The target is a virion structural protein with this sequence: MGELSTFDLIGGRVSPSISRGASITLLQKEMLINATPHVITIISKQGVQQDSKKQFLAETVEVVREIPPSGVLPRVSMSNSPAGEIDGIAIESVVYGQIEGLPEYQDDVYYIVSGLVATAAAKIGRTDCLAPGGLVRDKNNPGVIIGCLFLQKP

The starting design is a 73-residue minibinder: QLATKEEAEEIANSAQPSIQIYYGGIEDKEVQKTLKEYRERILSGNLTKEQAKELAEEMLDFVEEWMKKNGNQ

Here is the predicted structure of the unmutated complex.
Amino acid sequence: MGELSTFDLIGGRVSPSISRGASITLLQKEMLINATPHVITIISKQGVQQDSKKQFLAETVEVVREIPPSGVLPRVSMSNSPAGEIDGIAIESVVYGQIEGLPEYQDDVYYIVSGLVATAAAKIGRTDCLAPGGLVRDKNNPGVIIGCLFLQKP
Amino acid sequence: QLATKEEAEEIANSAQPSIQIYYGGIEDKEVQKTLKEYRERILSGNLTKEQAKELAEEMLDFVEEWMKKNGNQ
Repeated sequence: MGELSTFDLIGGRVSPSISRGASITLLQKEMLINATPHVITIISKQGVQQDSKKQFLAETVEVVREIPPSGVLPRVSMSNSPAGEIDGIAIESVVYGQIEGLPEYQDDVYYIVSGLVATAAAKIGRTDCLAPGGLVRDKNNPGVIIGCLFLQKP
Repeated sequence: QLATKEEAEEIANSAQPSIQIYYGGIEDKEVQKTLKEYRERILSGNLTKEQAKELAEEMLDFVEEWMKKNGNQ
């Protein structure tokens, strides 16, 4: 019985299901790129409360994942374009929502961005931008967000 | 009972990164003016720690409300 294993990712050898499984896993791995300037902290719902304003609050957190910044820093900007003139006075349109610094779309690459960037990206048809969601404030210092419960699509 | 300069700076500098991380990129000039005014009030030297933290919370609430009204539509 000369049945060969599944394809080995390295060197093109075919090996039993381990290589096929490993090849599938490596080929299907999504990249998640933190495109904000700070560590994004994903936290567990455990110990998270809501106040009367439906804000999430916690005194302590169970950290699920910390995702360091990548150096990619997209932003939404304003731009002006000429729109004619009236009585010798120039008129310009203000175009709000152009995105600067967002890399070209690539399959299986996702970016964590601010909510403003995520919304702007979705409006131009990008599907690879996620924003932190379920923002949790420090119960003892509620001007500070200590993490998020999930990543969300706009 | 007033916050020390160092305490007020810590409070202001803790709140600002949260806004930048989660709600960053707002270039609206009135928003920026309002955020600057909140920071100046926090750093004024005339507040207790609790009062400064309340202002930092108000600052975050302001940004969240602005985003609800303007950032999605």

The site centres on target Leu135, Arg137 and the loop containing Ile145. From the binder's first helix, Ile21 meets target His38, while Tyr22 and Tyr23 lie against target Leu135. The binder's third helix runs past target Pro142, Arg137 and Leu116. Every structure and binding effect described here is a computational prediction, not a measurement.

## Candidate 1

Binder Tyr22 rests on target Pro132, Leu135 and Ile145, and binder Leu60 on target Arg137, Gly143 and Ile145. What do Y22Q and L60K do?

The modelled interface deteriorates sharply, and both swaps are dropped. No reliable pose emerges. Polar side chains probably suit this hydrophobic patch poorly, and Arg137 may repel the lysine.

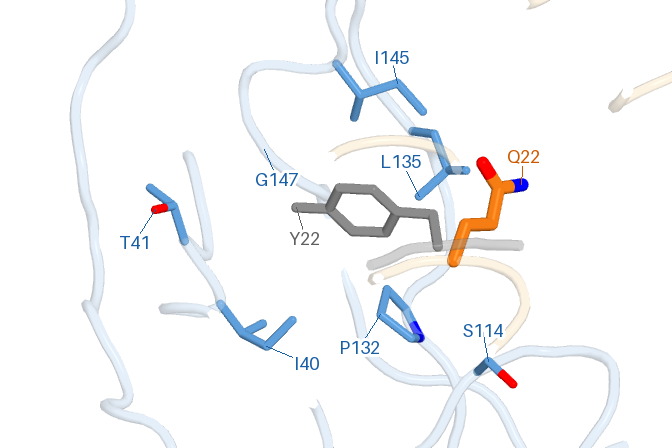
Y22Q is overlaid on the parent's pose near target Pro132, Leu135 and Ile145, with the old side chain gray, the new one orange and target residues blue. Dashes in these pictures mark polar contacts in a single prediction; a bond that most other predictions lack is treated as absent in the text.

## Candidate 2

Binder Glu27 and Asp61 form salt bridges with target Arg75 and Arg137, respectively. How do E27K and D61N fare?

The parent sequence stays, because the modelled interface deteriorates greatly. The binder cannot be placed with confidence, plausibly because two arginines each lose an acidic partner and one now faces a positive charge.

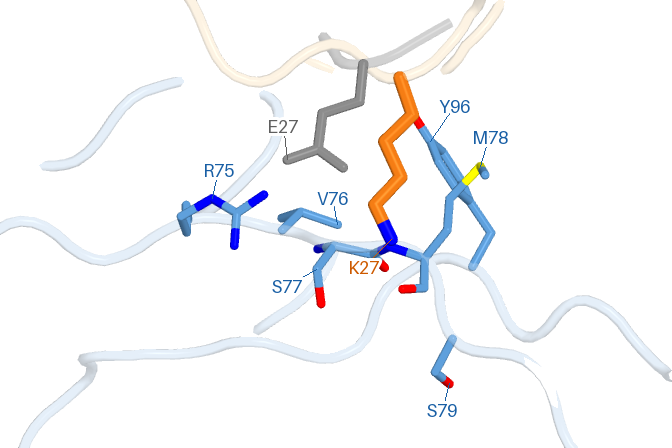
E27K is overlaid on the parent's pose beside target Arg75 and Ser77.

## Candidate 3

Binder Ala15 grazes target Gly143 and Val144, binder Gln16 has no lasting contact, and binder Gly25 brushes target Val76 and Leu116. What follows from A15V, Q16E and G25N?

The modelled interface improves, and all three swaps enter the parent sequence. Val15 settles against target Gly143, Glu16 stays free, and Asn25 skims target Leu116. Binder Tyr23 and Lys53 gain hydrogen bonds to the target backbone at Leu116 and Asn140, while binder Gly24 loses one to target Ser114. Closer seating may explain the gain, though no single swap can be credited.

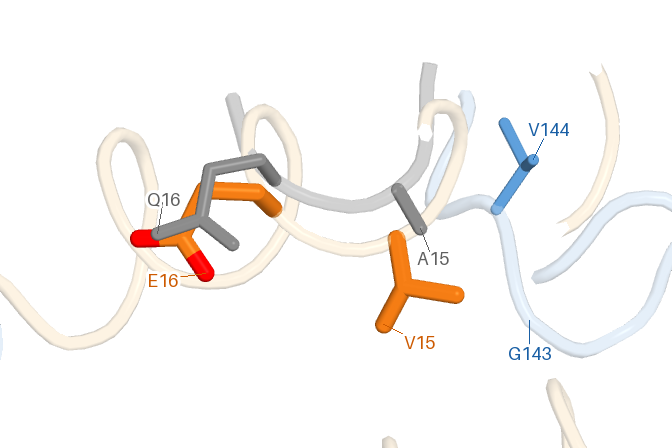
A15V and Q16E appear with target Gly143 and Val144.

## Candidate 4

Binder Gln20 lightly touches target His38, and binder Lys68 has no steady partner. What is the effect of Q20P with K68E?

Both are carried forward, as the modelled interface improves. Pro20 just reaches target Pro37 and Ser114, and Glu68 remains unengaged. Binder Ile21 gains contact with target Pro37, and binder Tyr23 with target Ile145, but binder Ser18 and Lys53 lose hydrogen bonds. The added nonpolar packing may outweigh those losses.

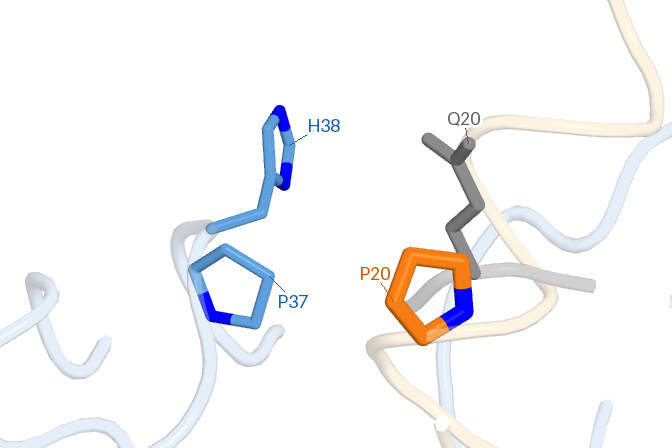
Q20P is shown near target Pro37 and His38.

## Candidate 5

Binder Tyr22 and Leu60 keep their original packing around target Ile145, and the tyrosine now shares a backbone hydrogen bond with target Gly115. What do Y22Q and L60K do in this setting?

Again the modelled interface deteriorates severely, and the pair is discarded. No dependable pose is found, which suggests that the intervening gains cannot replace this hydrophobic packing.

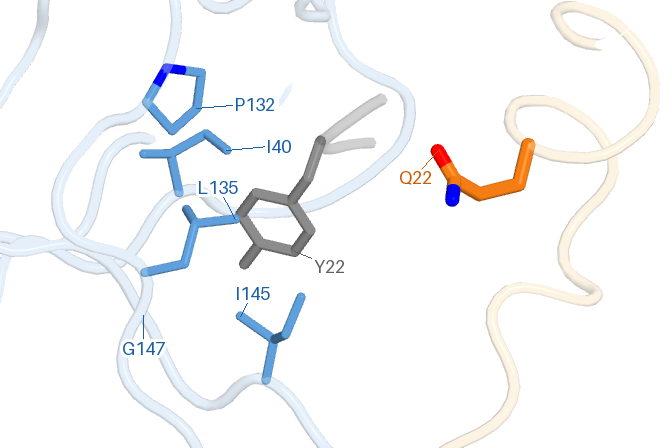
Y22Q is superimposed on the parent's pose among target Ile40, Pro132, Leu135 and Ile145.

## Candidate 6

Binder Pro17 makes no sustained contact, and binder Asn72, in the tail, only grazes target Thr119. What comes of P17R and N72F?

The modelled interface improves, making this the parent sequence. Arg17 finds no partner, but Phe72 nestles against target Met78, Tyr96, Leu116 and Thr119. The backbone of binder Gln73 trades a hydrogen bond with target Lys123 for one with Thr119. Covering a largely hydrophobic patch with a ring is the likely benefit, although the swaps are not tested separately.

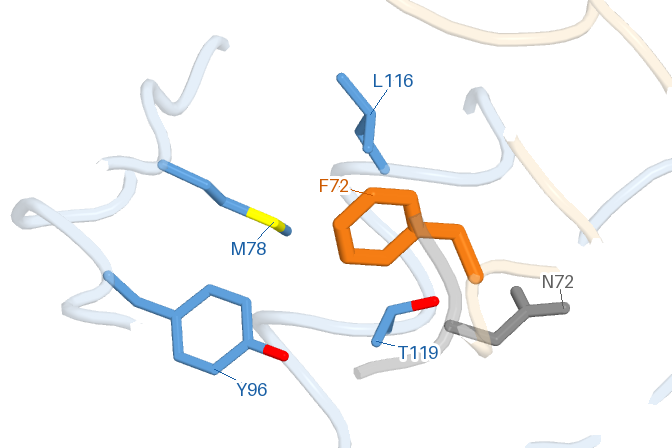
N72F is shown with target Met78, Tyr96, Leu116 and Thr119.

## Candidate 7

Binder Asn25 now leans on target Arg75, while binder Phe72 covers the patch around target Tyr96. What happens with N25P and F72N?

A large deterioration of the modelled interface rules out both swaps. Pro25 only brushes target Leu116, and Asn72 scarcely reaches target Thr119. Losing the ring's packing is a likely cause, and losing the Arg75 contact may add to it.

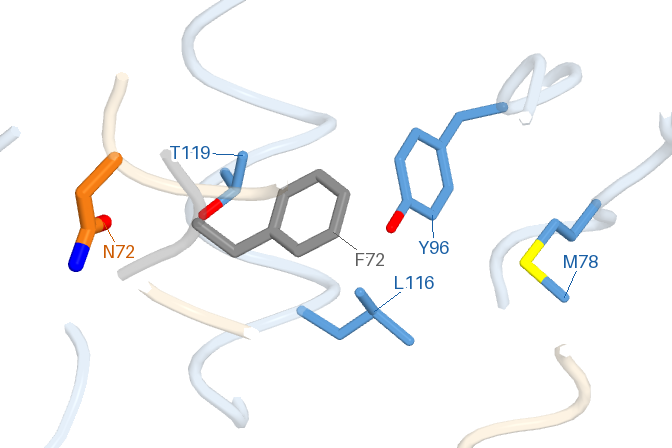
F72N appears beside target Met78, Tyr96, Leu116 and Thr119.

## Candidate 8

Binder Glu57 lies against target Pro142, and binder Gln73 hydrogen-bonds to target Thr119 and Lys153. How does the design respond to E57V and Q73Y?

The modelled interface is essentially unchanged, so the parent sequence stands. Val57 still meets Pro142. Tyr73 keeps the backbone bond to Thr119 and exchanges the Lys153 bond for packing against target Thr119, Gln152 and Pro154, apparently an even trade.

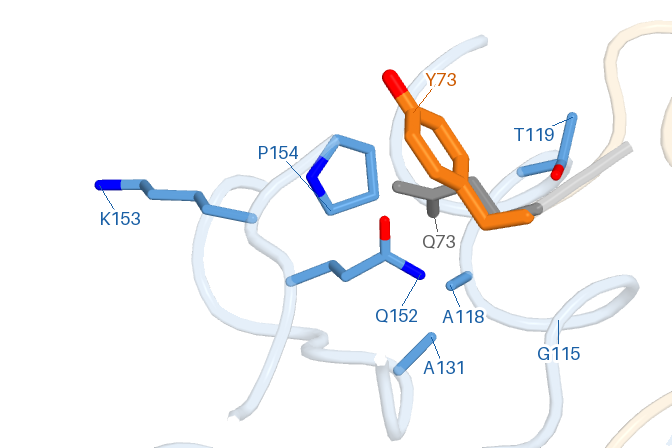
Q73Y is shown near target Thr119, Gln152, Lys153 and Pro154.

## Candidate 9

Binder Leu60 sits against target Arg137, Gly143 and Ile145. Binder Asp61 now forms salt bridges with target Lys53 and Arg137 and a hydrogen bond with target Gln55. What do L60F and D61A bring?

The modelled interface deteriorates, and neither is kept. Phe60 touches the same residues as leucine, but Ala61 loses all its partners, so the missing carboxylate is the likelier cause. The bulkier ring could also contribute.

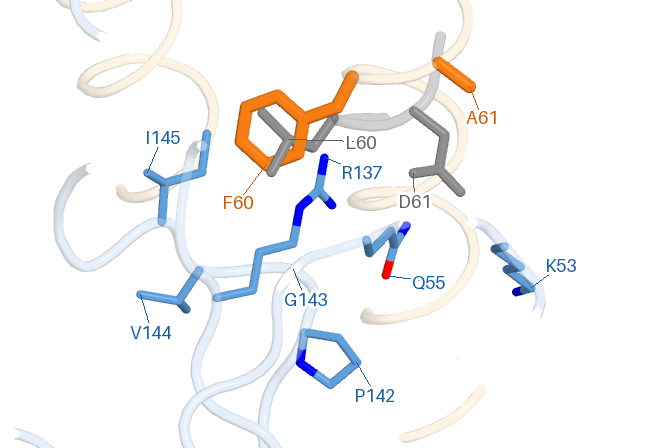
L60F and D61A are shown with target Lys53, Gln55, Arg137 and Ile145.

## Candidate 10

Binder Pro20 skims target Pro37 and Ser114, and binder Gln73 bonds to target Thr119 and Lys153. Where do P20K and Q73M lead?

The modelled interface holds about level, and the swaps are not adopted. Lys20 grazes Ser114, and Met73 makes no lasting contact. Binder Ser18 regains its hydrogen bond to target Ile145, which may offset the losses, or Gln73's bonds may simply matter little.

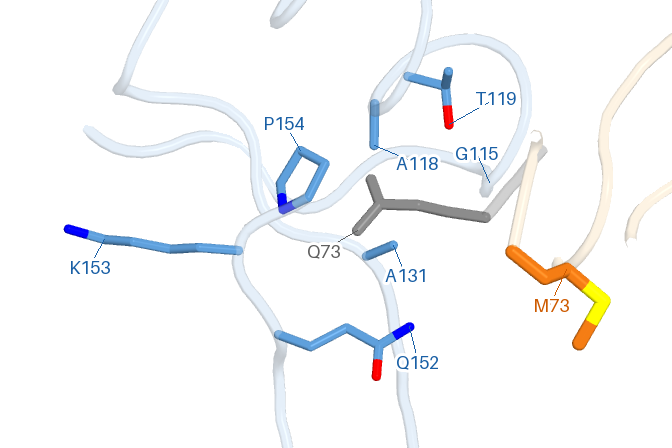
Q73M appears near target Thr119, Gln152 and Lys153.

## Candidate 11

With binder Pro20 just reaching target Pro37 and Ser114, and binder Asn25 against target Arg75, what do P20L and N25W change?

There is little difference in the modelled interface, and the parent sequence remains. Leu20 rests on Pro37 and Trp25 on Arg75, while binder Ser18 takes over from Tyr23 on target Ile145. Both positions seem to accept larger side chains without net benefit.

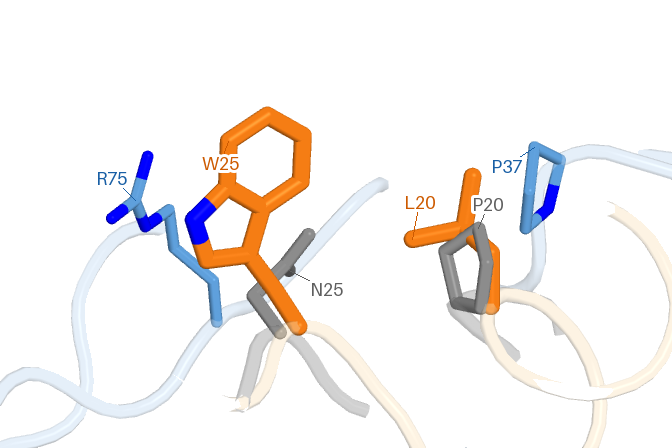
N25W and P20L are shown with target Arg75 and Pro37.

## Candidate 12

Binder Tyr22 covers target Pro132, Leu135 and Ile145, and binder Asp61 engages target Lys53, Gln55 and Arg137. What results from Y22Q with D61E?

The modelled interface deteriorates steeply, and both are rejected. No convincing pose remains, even with binder Leu60 intact and the charge at 61 preserved. This points to the lost ring at 22, though glutamate's extra length may also hurt.

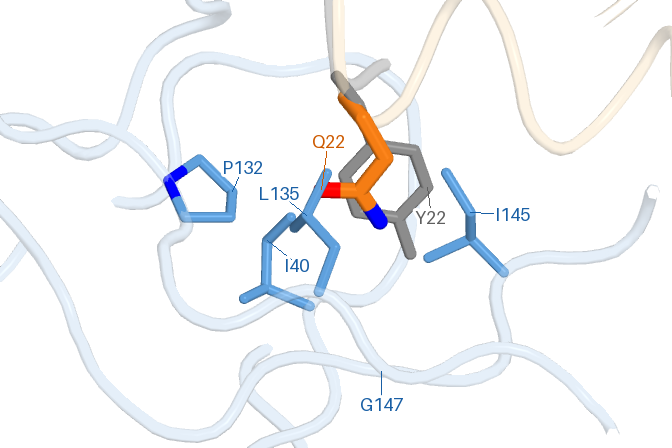
Y22Q is shown among target Ile40, Pro132, Leu135 and Ile145.

## Candidate 13

Binder Gly24 lightly contacts target Ser114 and Leu116, and binder Lys53 rests on target Asn141. How do G24Q and K53Y turn out?

Neither survives, as the modelled interface deteriorates markedly. Gln24 lies against target Arg75, Ser114 and Leu116 and hydrogen-bonds to Val76 and Ser114, while Tyr53 stays on Asn141. However, binder Tyr23 loses its backbone bond to target Leu116, binder Ile21 leaves target Pro37, and binder Asp61 loses its bridge to target Lys53. A side chain at 24 may wedge the binder out of position despite adding contacts.

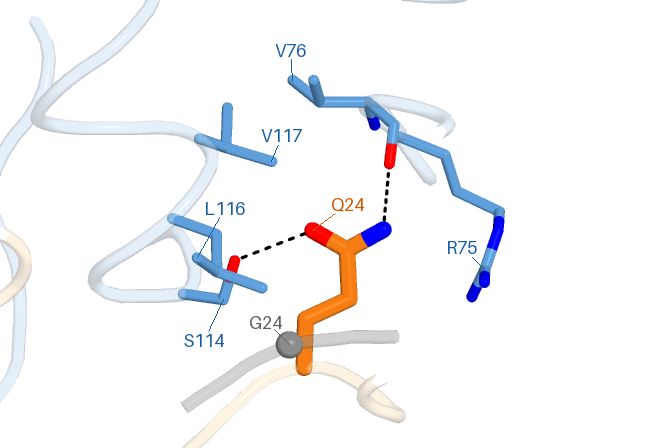
G24Q appears with target Arg75, Val76, Ser114 and Leu116.

## Candidate 14

Binder Tyr23 lies on target Leu135 and Ile145 and bonds to the Leu116 backbone. Binder Leu60 meets target Arg137, Gly143 and Ile145. What do Y23L and L60F do?

The modelled interface deteriorates, leaving the parent sequence in place. Leu23 makes backbone bonds to target Gly115 and Leu116 but loses the side-chain packing, and Phe60 exchanges Gly143 for Leu135. Leucine may lack the reach needed at 23, although L60F, shared with candidate 9, could be costly in both.

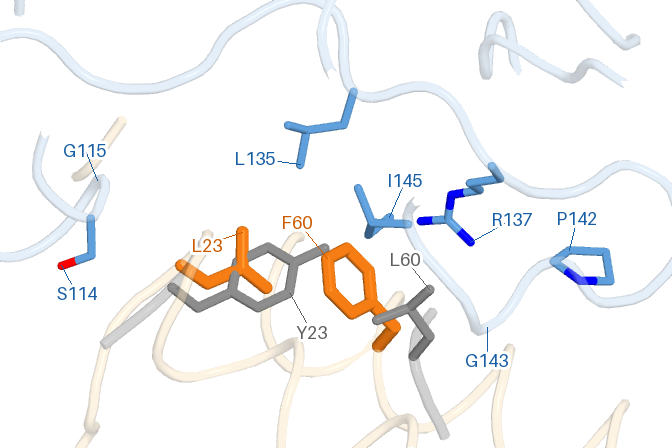
Y23L and L60F are shown with target Gly115, Leu135, Arg137 and Ile145.

## Candidate 15

Binder Glu64 forms a salt bridge with target Arg137, and binder Gly71 brushes target Thr119. What is the effect of E64W and G71S?

The modelled interface stays much the same, and the parent sequence is retained. Trp64 only skims target Gln55 and Arg137, and Ser71 still brushes Thr119. The lost bridge appears dispensable, perhaps because binder Asp61 still pairs with Arg137.

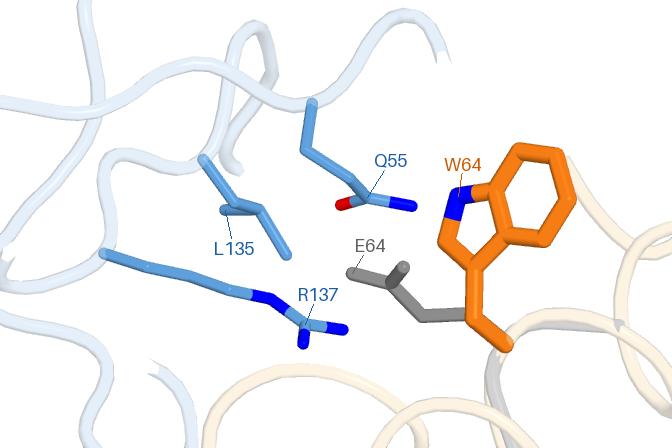
E64W is shown near target Gln55, Leu135 and Arg137.

## Candidate 16

Binder Tyr22 sits on the patch around target Leu135, binder Asn25 on target Arg75, and binder Phe72 on the patch around target Tyr96. What follows from Y22F, N25G and F72N?

The modelled interface deteriorates heavily, and all three are dropped. Phe22 preserves tyrosine's contacts, whereas Gly25 leaves Arg75 and Asn72 only grazes target Thr119. As in candidate 7, the damage probably comes from positions 72 and 25, whose shares cannot be separated.

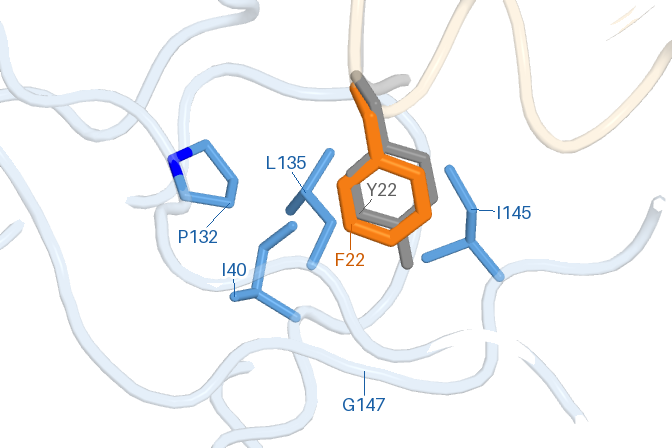
Y22F appears among target Ile40, Pro132, Leu135 and Ile145.

## What the target wants

Candidate 6 is the best design overall, carrying A15V, Q16E, P17R, Q20P, G25N, K68E and N72F. Its interface is confidently modelled and greatly improved over the start.

Its sequence is: QLATKEEAEEIANSVERSIPIYYGNIEDKEVQKTLKEYRERILSGNLTKEQAKELAEEMLDFVEEWMEKNGFQ

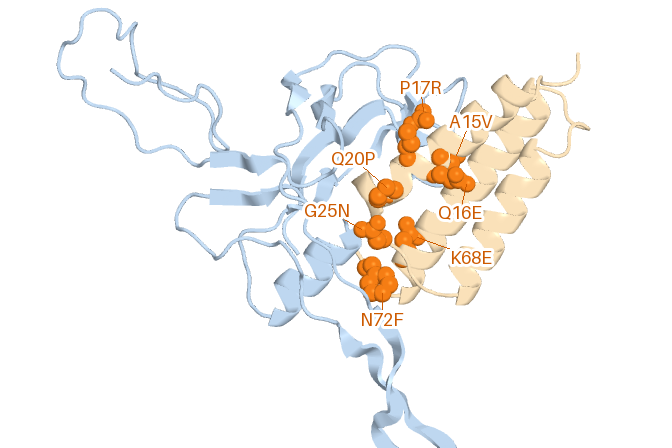
The final complex has the target in pale blue and the binder in pale orange, with side chains that differ from the start as orange spheres.

The predictions favor aromatic rings at binder positions 22 and 23 and leucine at 60, together covering the surface around target Leu135 and Ile145. They also favor phenylalanine at 72 against target Met78, Tyr96 and Leu116, and aspartate at 61 facing target Lys53 and Arg137. An acid at 27, opposite target Arg75, and glycine at 24 also look worth keeping. Because the swaps come in groups, each preference is an inference.

Binder positions 20, 57, 64, 71 and 73 appear tolerant, and 25 accepts asparagine or tryptophan against target Arg75. The predictions disfavor polar replacements on either hydrophobic patch, removal of the acids at 27 and 61, and added bulk at 24 or 60.